User: The target is a PilZ domain-containing protein from Sphingomonas.

Target sequence: MDGFSGDAKGAPNSSPSDQRAHERNPALLMAMLQLEDDDEGPQQVRIRNLSERGLMAEPGYPVSVGTVAVLDLPGVGAVQGKVAWSAEGRIGIALDDSIDPAAVQAAGDS

Starting binder sequence: NPNDFVDFFREFLQWLAEQYSPEELIKRLEETRSQMEEFLRENDDEEAREMLEIVREFLERVRRQQ

This is the structural model for those sequences.
């Protein structure tokens, strides 16, 4: 069982040396995640990217497709969606309702 | 931009392609394709259909280069 961080070849996927200015690189965006019927309970996870209708979160373990997910996003509060895919400790969540990514990003920066 | 979710997913696929050999990449992409096919059997989501098409095209490309 290497689902925590052992399965990932994660070291090569971090490239902060892409020379972007600090103020344009996203700060670490964290959100509380609760997966329906998950024994782990609410947990803080990294949000890798987000849009109006979707986001990639990193719980660090596989999650079944169709699992209902609730996230508490900075700036917008509770949002709900379903897991559309799970790979490499990351999950893609298709949101039930659109959000404003700029509002989330602004709150995360403060 | 209404295509942000698709762009987000395309970037993830490109990241996967940088991490793995073609053989391992194909295995992982096939798993992702299967998950998305399962999702779409129960969920009517236009963006998920676009993403599934992208995975299928990516798989075809990787297989041809092998």
């Amino acid at each position: 069982m290497d689902g925590f961080s052992g399965d990932a070849k994660g070291a090569p996927n971090s490239s902060p040396s892409d020379q972007r200015a600090h103020e344009r690189n996203p700060a670490l965006l964290m959100a509380m995640l609760q997966l329906e019927d998950d024994d782990e309970g609410p947990q803080q996870v990294r949000i890798r990217n987000l849009s109006e209708r979707g986001l990639m979160a990193e719980p660090g373990y596989p999650v079944s497709v169709g699992t209902v997910a609730v996230l508490d996003l900075p700036g917008v509060g509770a949002v709900q969606g379903k897991v559309a895919w799970s790979a490499e400790g990351r999950i893609g969540i298709a949101l039930d309702d659109s959000i404003d990514p700029a509002a989330v990003q602004a709150a995360g920066d403060s | 931009n209404p295509n942000d979710f698709v762009d987000f997913f395309r970037e993830f696929l490109q990241w996967l392609a940088e991490q793995y050999s073609p053989e391992e990449l194909i295995k992982r992409l096939e798993e992702t394709r299967s998950q998305m096919e399962e999702f779409l059997r129960e969920n009517d989501d236009e963006e998920a259909r676009e993403m599934l098409e992208i995975v299928r095209e990516f798989l075809e490309r990787v297989r041809r280069q092998q």

Advisor: However plausible they seem, the structures and binding effects discussed here are all computed, not measured.

User: E47, in the binder's third helix, only grazes the target's loop residue R53. How does E47A affect the predicted favourability of binding?

Advisor: It goes down, so the starting binder remains the working design. The mutant has no reliable pose. Alanine removes a negative charge near an arginine, which may matter despite the faint contact.

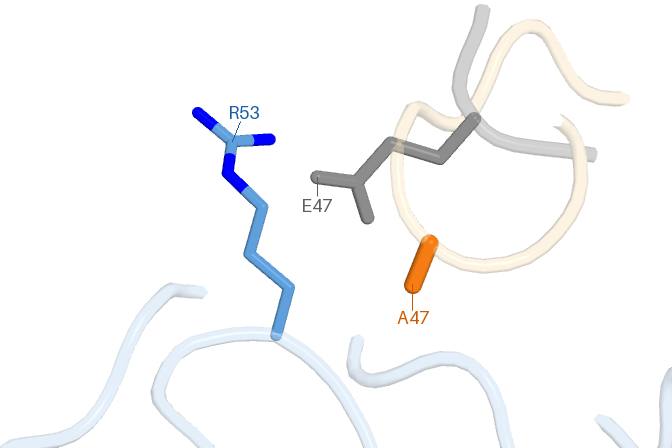
E47A beside target R53, with the old side chain in gray, the new one in orange and target residues in blue. In every panel, a dashed line is a polar contact in that particular model; a bond that most other predictions lack is treated as absent in the text.

User: Is there any binding benefit from E47N, at that same spot by R53?

Advisor: None. It's predicted to be a large liability, again without a trustworthy pose. Asparagine is polar but shorter and uncharged, so both replacements suggest that glutamate's charge or reach is useful here.

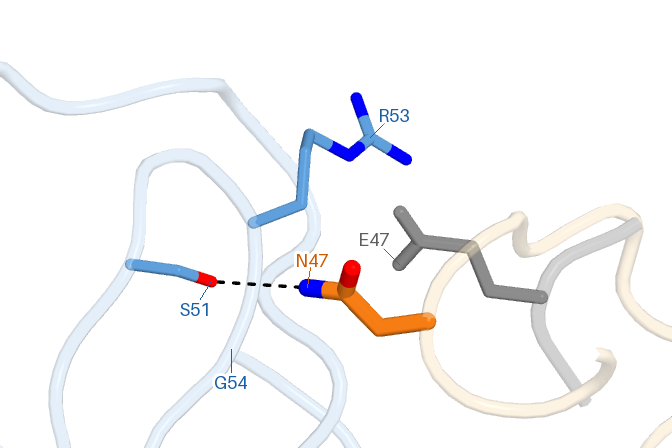
E47N with target S51, R53 and G54.

User: In the binder's first helix, F9 packs against target W85 and W15 against target E88. How would you classify the double mutant F9M and W15Y?

Advisor: Affinity-reducing, by prediction, and it isn't kept. Its placement is uncertain. Methionine gives up a flat ring against W85 and tyrosine shrinks the ring by E88, but their effects can't be separated.

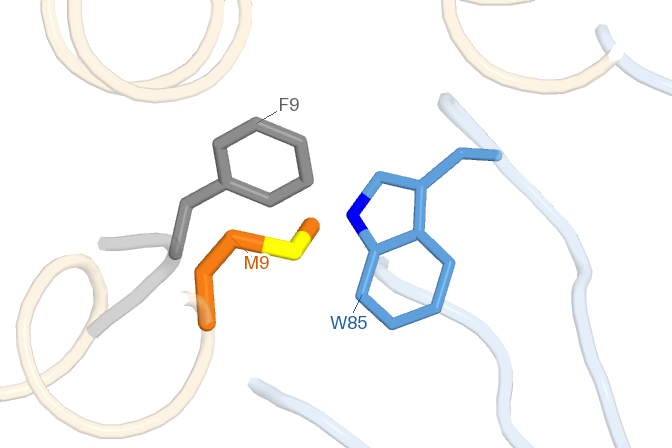
F9M with target W85.

User: F39, in the binder's second helix, rests on target V65, K82, V83, A84 and A94. Is F39R likely to be harmful?

Advisor: Yes, it's predicted to be very harmful, and no dependable pose emerges. This patch is mostly nonpolar and its one charged side chain is positive, so arginine is probably a poor substitute for phenyl packing.

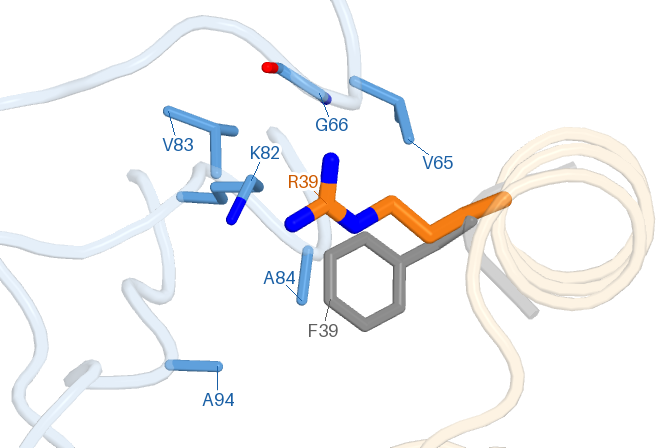
F39R laid onto the earlier pose, with target V65, K82, V83, A84 and A94.

User: Next door, binder E38 just brushes target V65. Does E38D tend to improve or spoil binding?

Advisor: It tends to spoil it badly in the predictions, leaving the pose unresolved. So light a contact doesn't explain that. Aspartate is less favourable in helices than glutamate, which could unsettle the segment carrying F39.

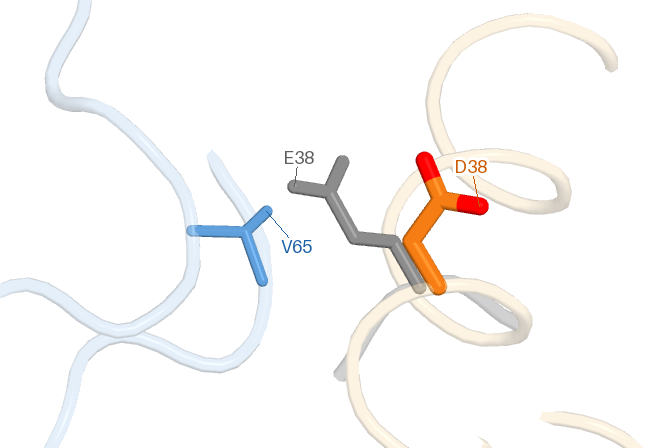
E38D laid onto the earlier pose, with target V65.

User: F9W changes only the binder residue lying against target W85. Is this mutant predicted to bind more strongly?

Advisor: No, it appears to bind far more weakly, with no convincing pose. Being aromatic is apparently insufficient, and the larger indole may not fit where phenylalanine does.

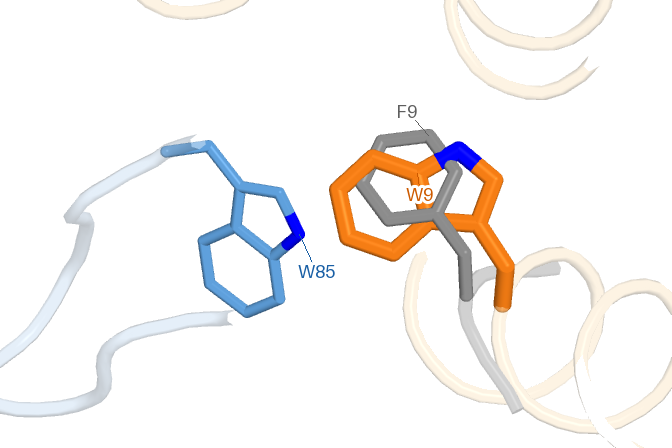
F9W laid onto the earlier pose, with target W85.

User: Binder F5 sits against target S51 and G54. What happens to the favourability of binding when F5P is combined with F9Y, by W85?

Advisor: It's predicted to fall sharply, and the mutant can't be placed with confidence. Proline removes a ring and may distort the first helix, while tyrosine adds a hydroxyl to a packing site. Either could be responsible.

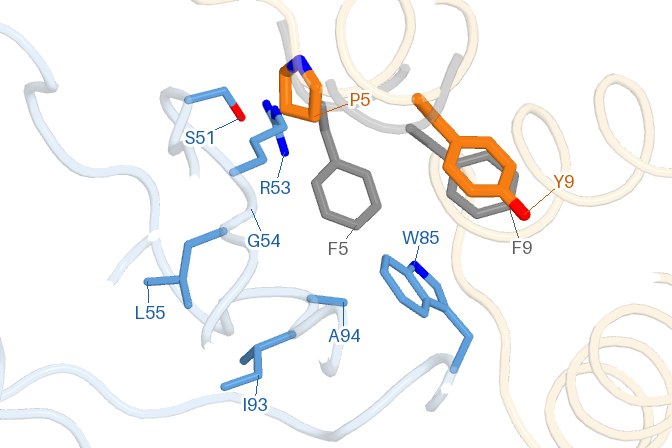
F5P and F9Y laid onto the earlier pose, with target S51, G54 and W85 among the residues drawn.

User: Any benefit from F9N together with F39R, replacing the rings on target W85 and on the patch around V83?

Advisor: None. The pair is a predicted liability and has no reliable pose. Both mutations put polar groups where nonpolar rings packed. F39R is unfavourable alone, so this says little about N9 itself. The working design is still the starting binder.

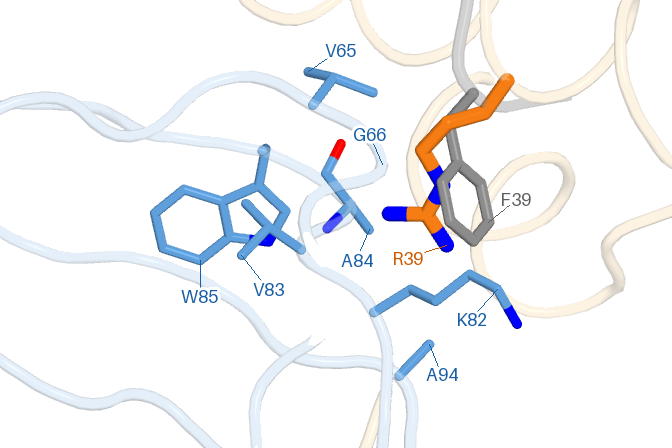
F39R laid onto the earlier pose, with target V65, K82, V83, A84 and A94 among the residues drawn.

User: Binder P2, at the start of the first helix, has no steady target contact, while W15 leans on target E88. How would you classify P2S with W15E?

Advisor: Strongly affinity-enhancing, as predicted, and this mutant becomes the working design. S2 lightly touches target S51, and E15 forms a salt bridge with target R90. That charge pairing is a plausible reason, but serine may also change how the helix begins, and neither mutation is tested alone.

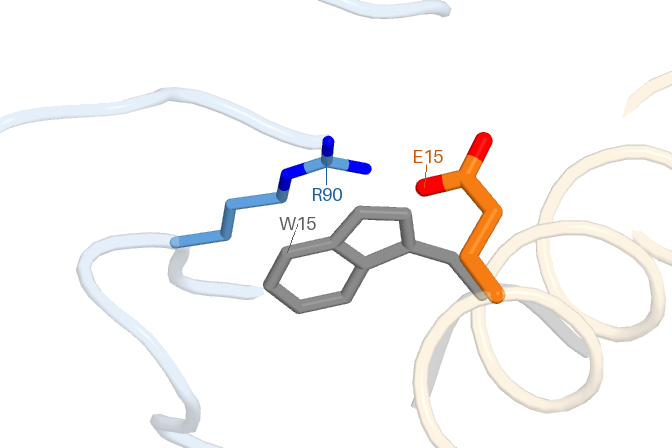
W15E with target R90, the old binder laid onto the new pose.

User: In the new working design, E11 makes no lasting target contact and E15 pairs with target R90. Are E11K and E15N together likely to be harmful?

Advisor: Yes, likely very harmful according to the prediction, and the pose becomes uncertain. Asparagine can't form the salt bridge, and lysine makes this stretch of helix more positive still. Both could disfavour an approach to R90.

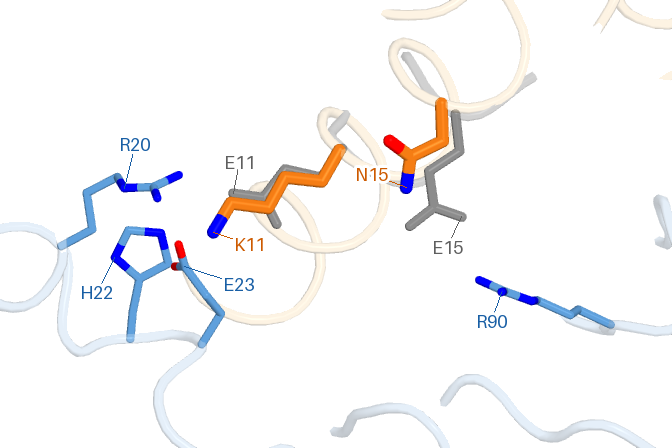
E11K and E15N laid onto the earlier pose, with target R20, H22, E23 and R90.

User: Binder F12, in the first helix, packs against target W85, A87, E88 and R90. Does F12V improve or spoil binding?

Advisor: It's expected to spoil it severely. V12 only skims target M56 and R90, and binder Q35 loses its packing on target S86. Valine seems too short to fill the ring's space, with effects reaching the second helix.

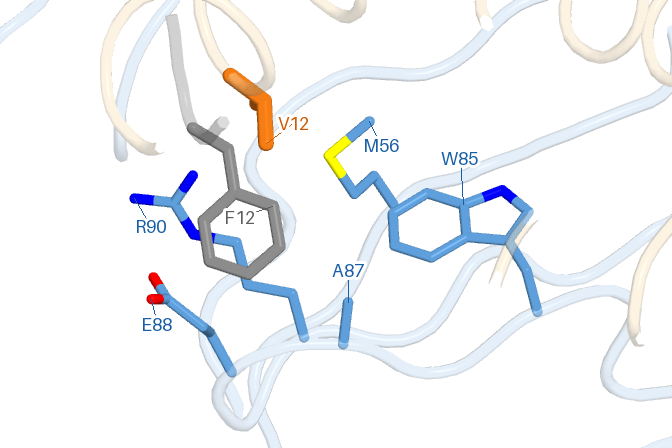
F12V with target M56, W85, A87, E88 and R90.

User: One helical turn earlier, binder F8 lies on target R48, N49 and M56. Is F8L predicted to bind more strongly?

Advisor: No, it appears to bind much more weakly. L8 keeps N49 and M56 and reaches target L55, but loses R48. A flat aromatic face can lie along an arginine side chain in a way leucine can't, which may explain why hydrophobicity alone falls short.

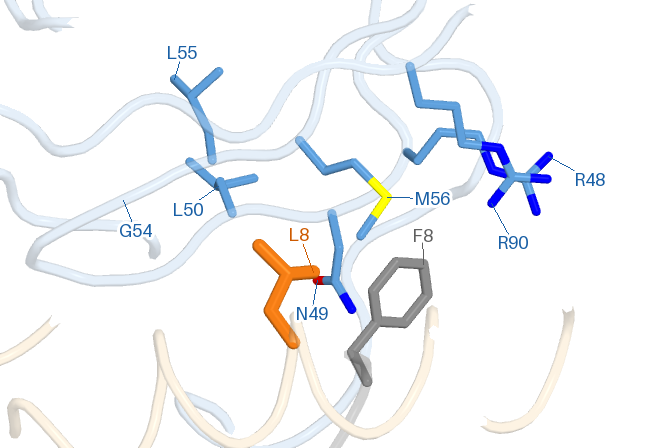
F8L with target R48, N49, L55 and M56 among the residues drawn.

User: R28, in the binder's second helix, makes a salt bridge with target E88. How does R28L affect the favourability of binding?

Advisor: It's essentially unaffected in the prediction, and R28 stays. L28 makes only glancing contact with target A87 and E88, and binder F12 stops packing on E88. The bridge seems to add little, perhaps because water competes for both charges.

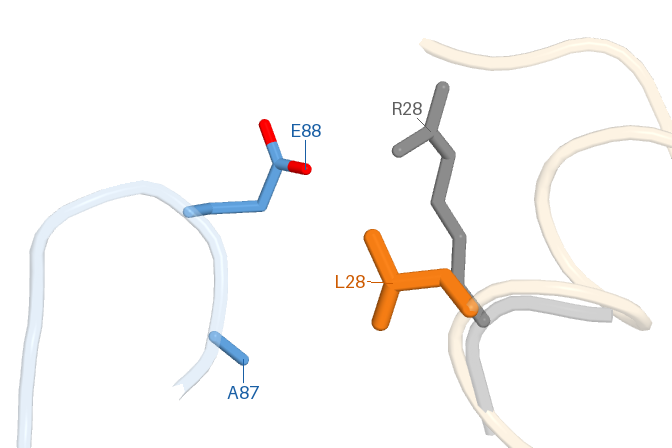
R28L with target A87 and E88.

User: Binder D7, in the first helix, has no persistent contact with the target. Any binding benefit from D7I?

Advisor: None. It's a large predicted liability. I7 makes no steady contact either, though binder M51 now packs on target W85. The contacts don't explain the loss; an effect on the binder's own helix or overall charge is possible.

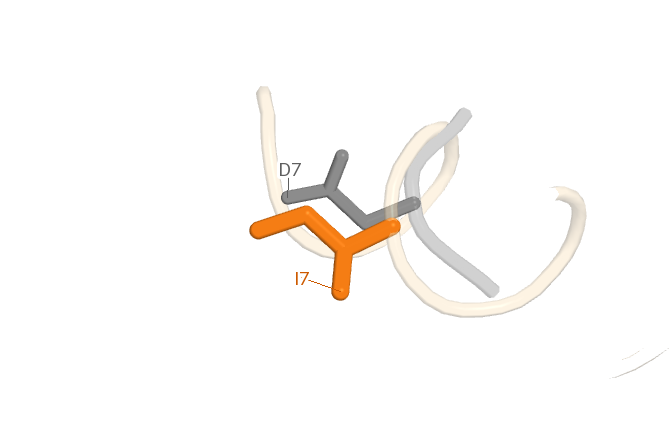
D7I with the old binder laid onto the new pose, and no target residue near enough to be drawn.

User: Binder F9 now touches target M56 and W85. Binder Q35, in the second helix, packs on target V65, W85 and S86 and hydrogen-bonds to the S86 backbone. How would you classify F9H with Q35K?

Advisor: Strongly affinity-reducing in the model, with no dependable pose. Histidine makes the ring more polar, and lysine lacks the amide suited to pairing with a strand's backbone. The cost can't be assigned to either alone.

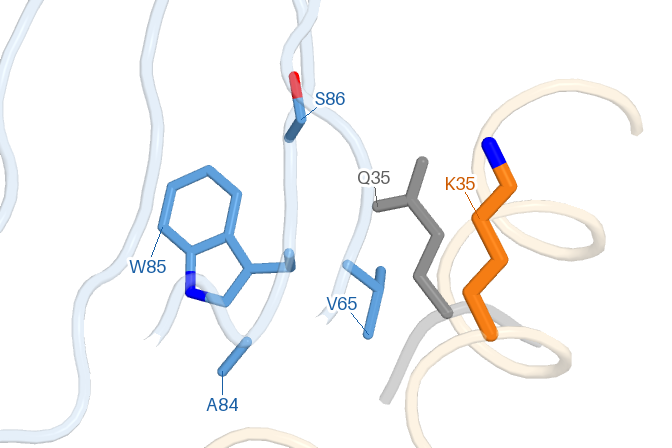
Q35K laid onto the earlier pose, with target V65, A84, W85 and S86.

User: R28K keeps a positive charge at the binder position that bridges to target E88. Is it likely to be harmful?

Advisor: No, it's predicted to be about neutral, and the working design is unchanged. K28 holds no steady target contact. As with leucine, losing the bridge costs little, which suggests it is dispensable.

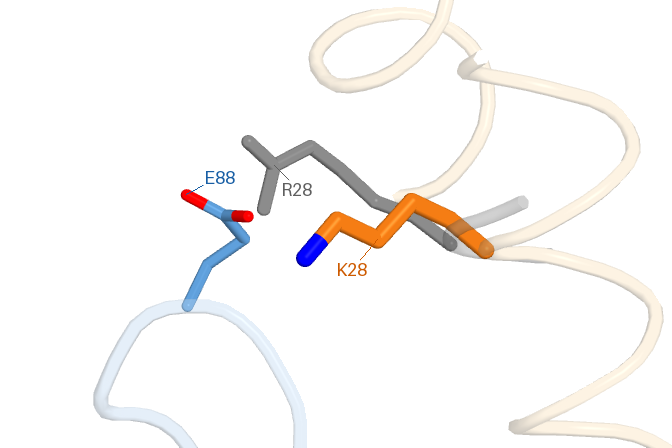
R28K with target E88.

User: Does F9Y, against target M56 and W85, improve or spoil binding when paired with E11D, at a binder position with no steady contact?

Advisor: The pair is predicted to spoil it greatly. Y9 keeps W85 but loses M56, D11 still has no steady partner, and the binder shifts. Its F5 gains target A84, G92 and I93, but its F8 loses R48, and its Q35 loses both packing and the backbone hydrogen bond at S86. The added hydroxyl may force the move, though aspartate could also weaken the helix.

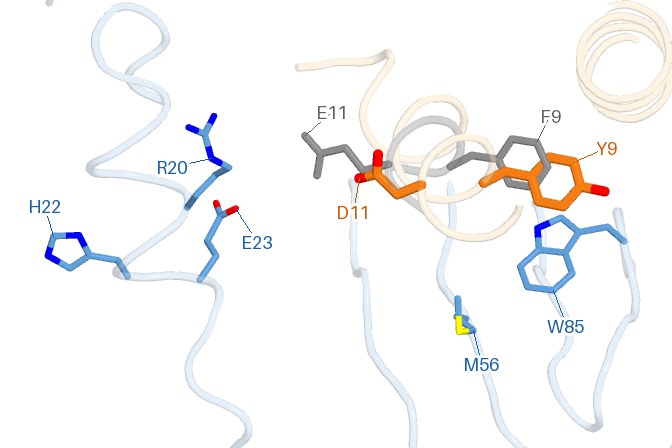
F9Y and E11D with target R20, H22, E23, M56 and W85.

User: T32, in the binder's second helix, is only in faint contact with target W85 and A87. Is T32L predicted to bind more strongly?

Advisor: Yes, it appears to bind more strongly, and it becomes the working design. L32 packs against W85. Its longer nonpolar side chain probably covers the indole better, and leucine also suits a helix better than threonine does.

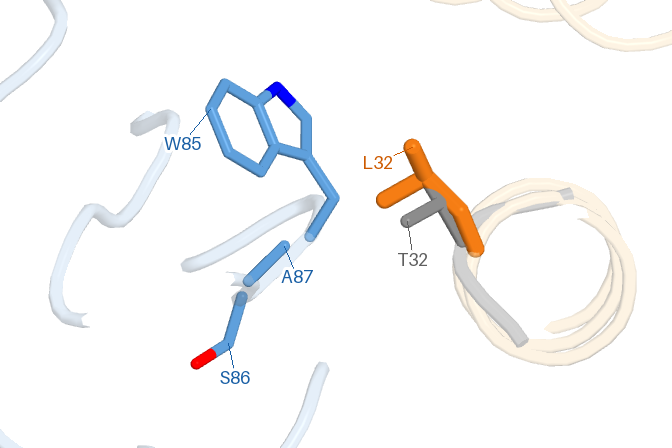
T32L with target W85, S86 and A87.

User: Which design comes out best overall?

Advisor: The one carrying P2S, W15E and T32L. It has a confidently modelled interface and is predicted to bind far better than the starting binder.

Final binder sequence: NSNDFVDFFREFLQELAEQYSPEELIKRLEELRSQMEEFLRENDDEEAREMLEIVREFLERVRRQQ

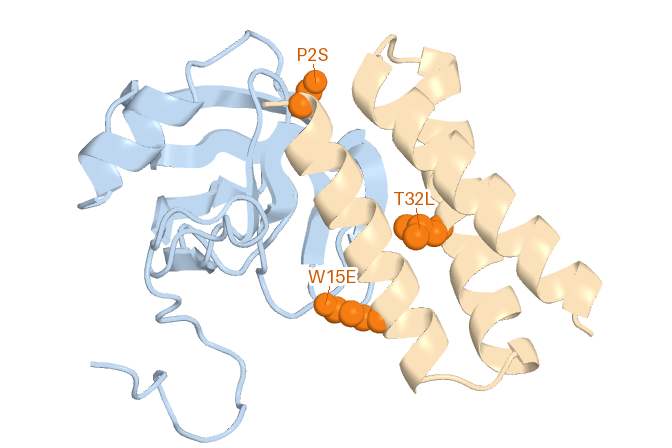
The whole final complex, with the target in pale blue, the binder in pale orange and the side chains that differ from the start as orange spheres.

User: What does this target want from a binder?

Advisor: The predictions favor nonpolar packing across the target's strands, centred on W85, which binder F9, F12, L32, Q35 and M36 surround. They favor phenylalanine at binder position 8 against target R48, N49 and M56, at 9 against M56 and W85, at 12 against W85, A87, E88 and R90, and at 39 on the patch around V83. Leucine is preferred to threonine at 32. Binder F5, on target residues 49 to 51, G54 and L55, and Q35, bonded to the S86 backbone, also look worth keeping, though each is changed only alongside another mutation.

Among the binder's polar positions, the predictions favor glutamate at 38, which packs on target V65, and at 47, which hydrogen-bonds to target S51 in the final model. S2 and E15 are favored as a pair, although the bridge from E15 to target R90 isn't among the final model's steady contacts. Binder L16 and Y20 meet target E88 but go untested, while position 28 tolerates leucine or lysine.

The predictions argue against shrinking the rings at binder positions 8 and 12, enlarging the one at 9, or putting arginine at 39. They also warn against treating a position with little or no contact as free to change, since D7I, E38D and E47N each carry a large predicted cost.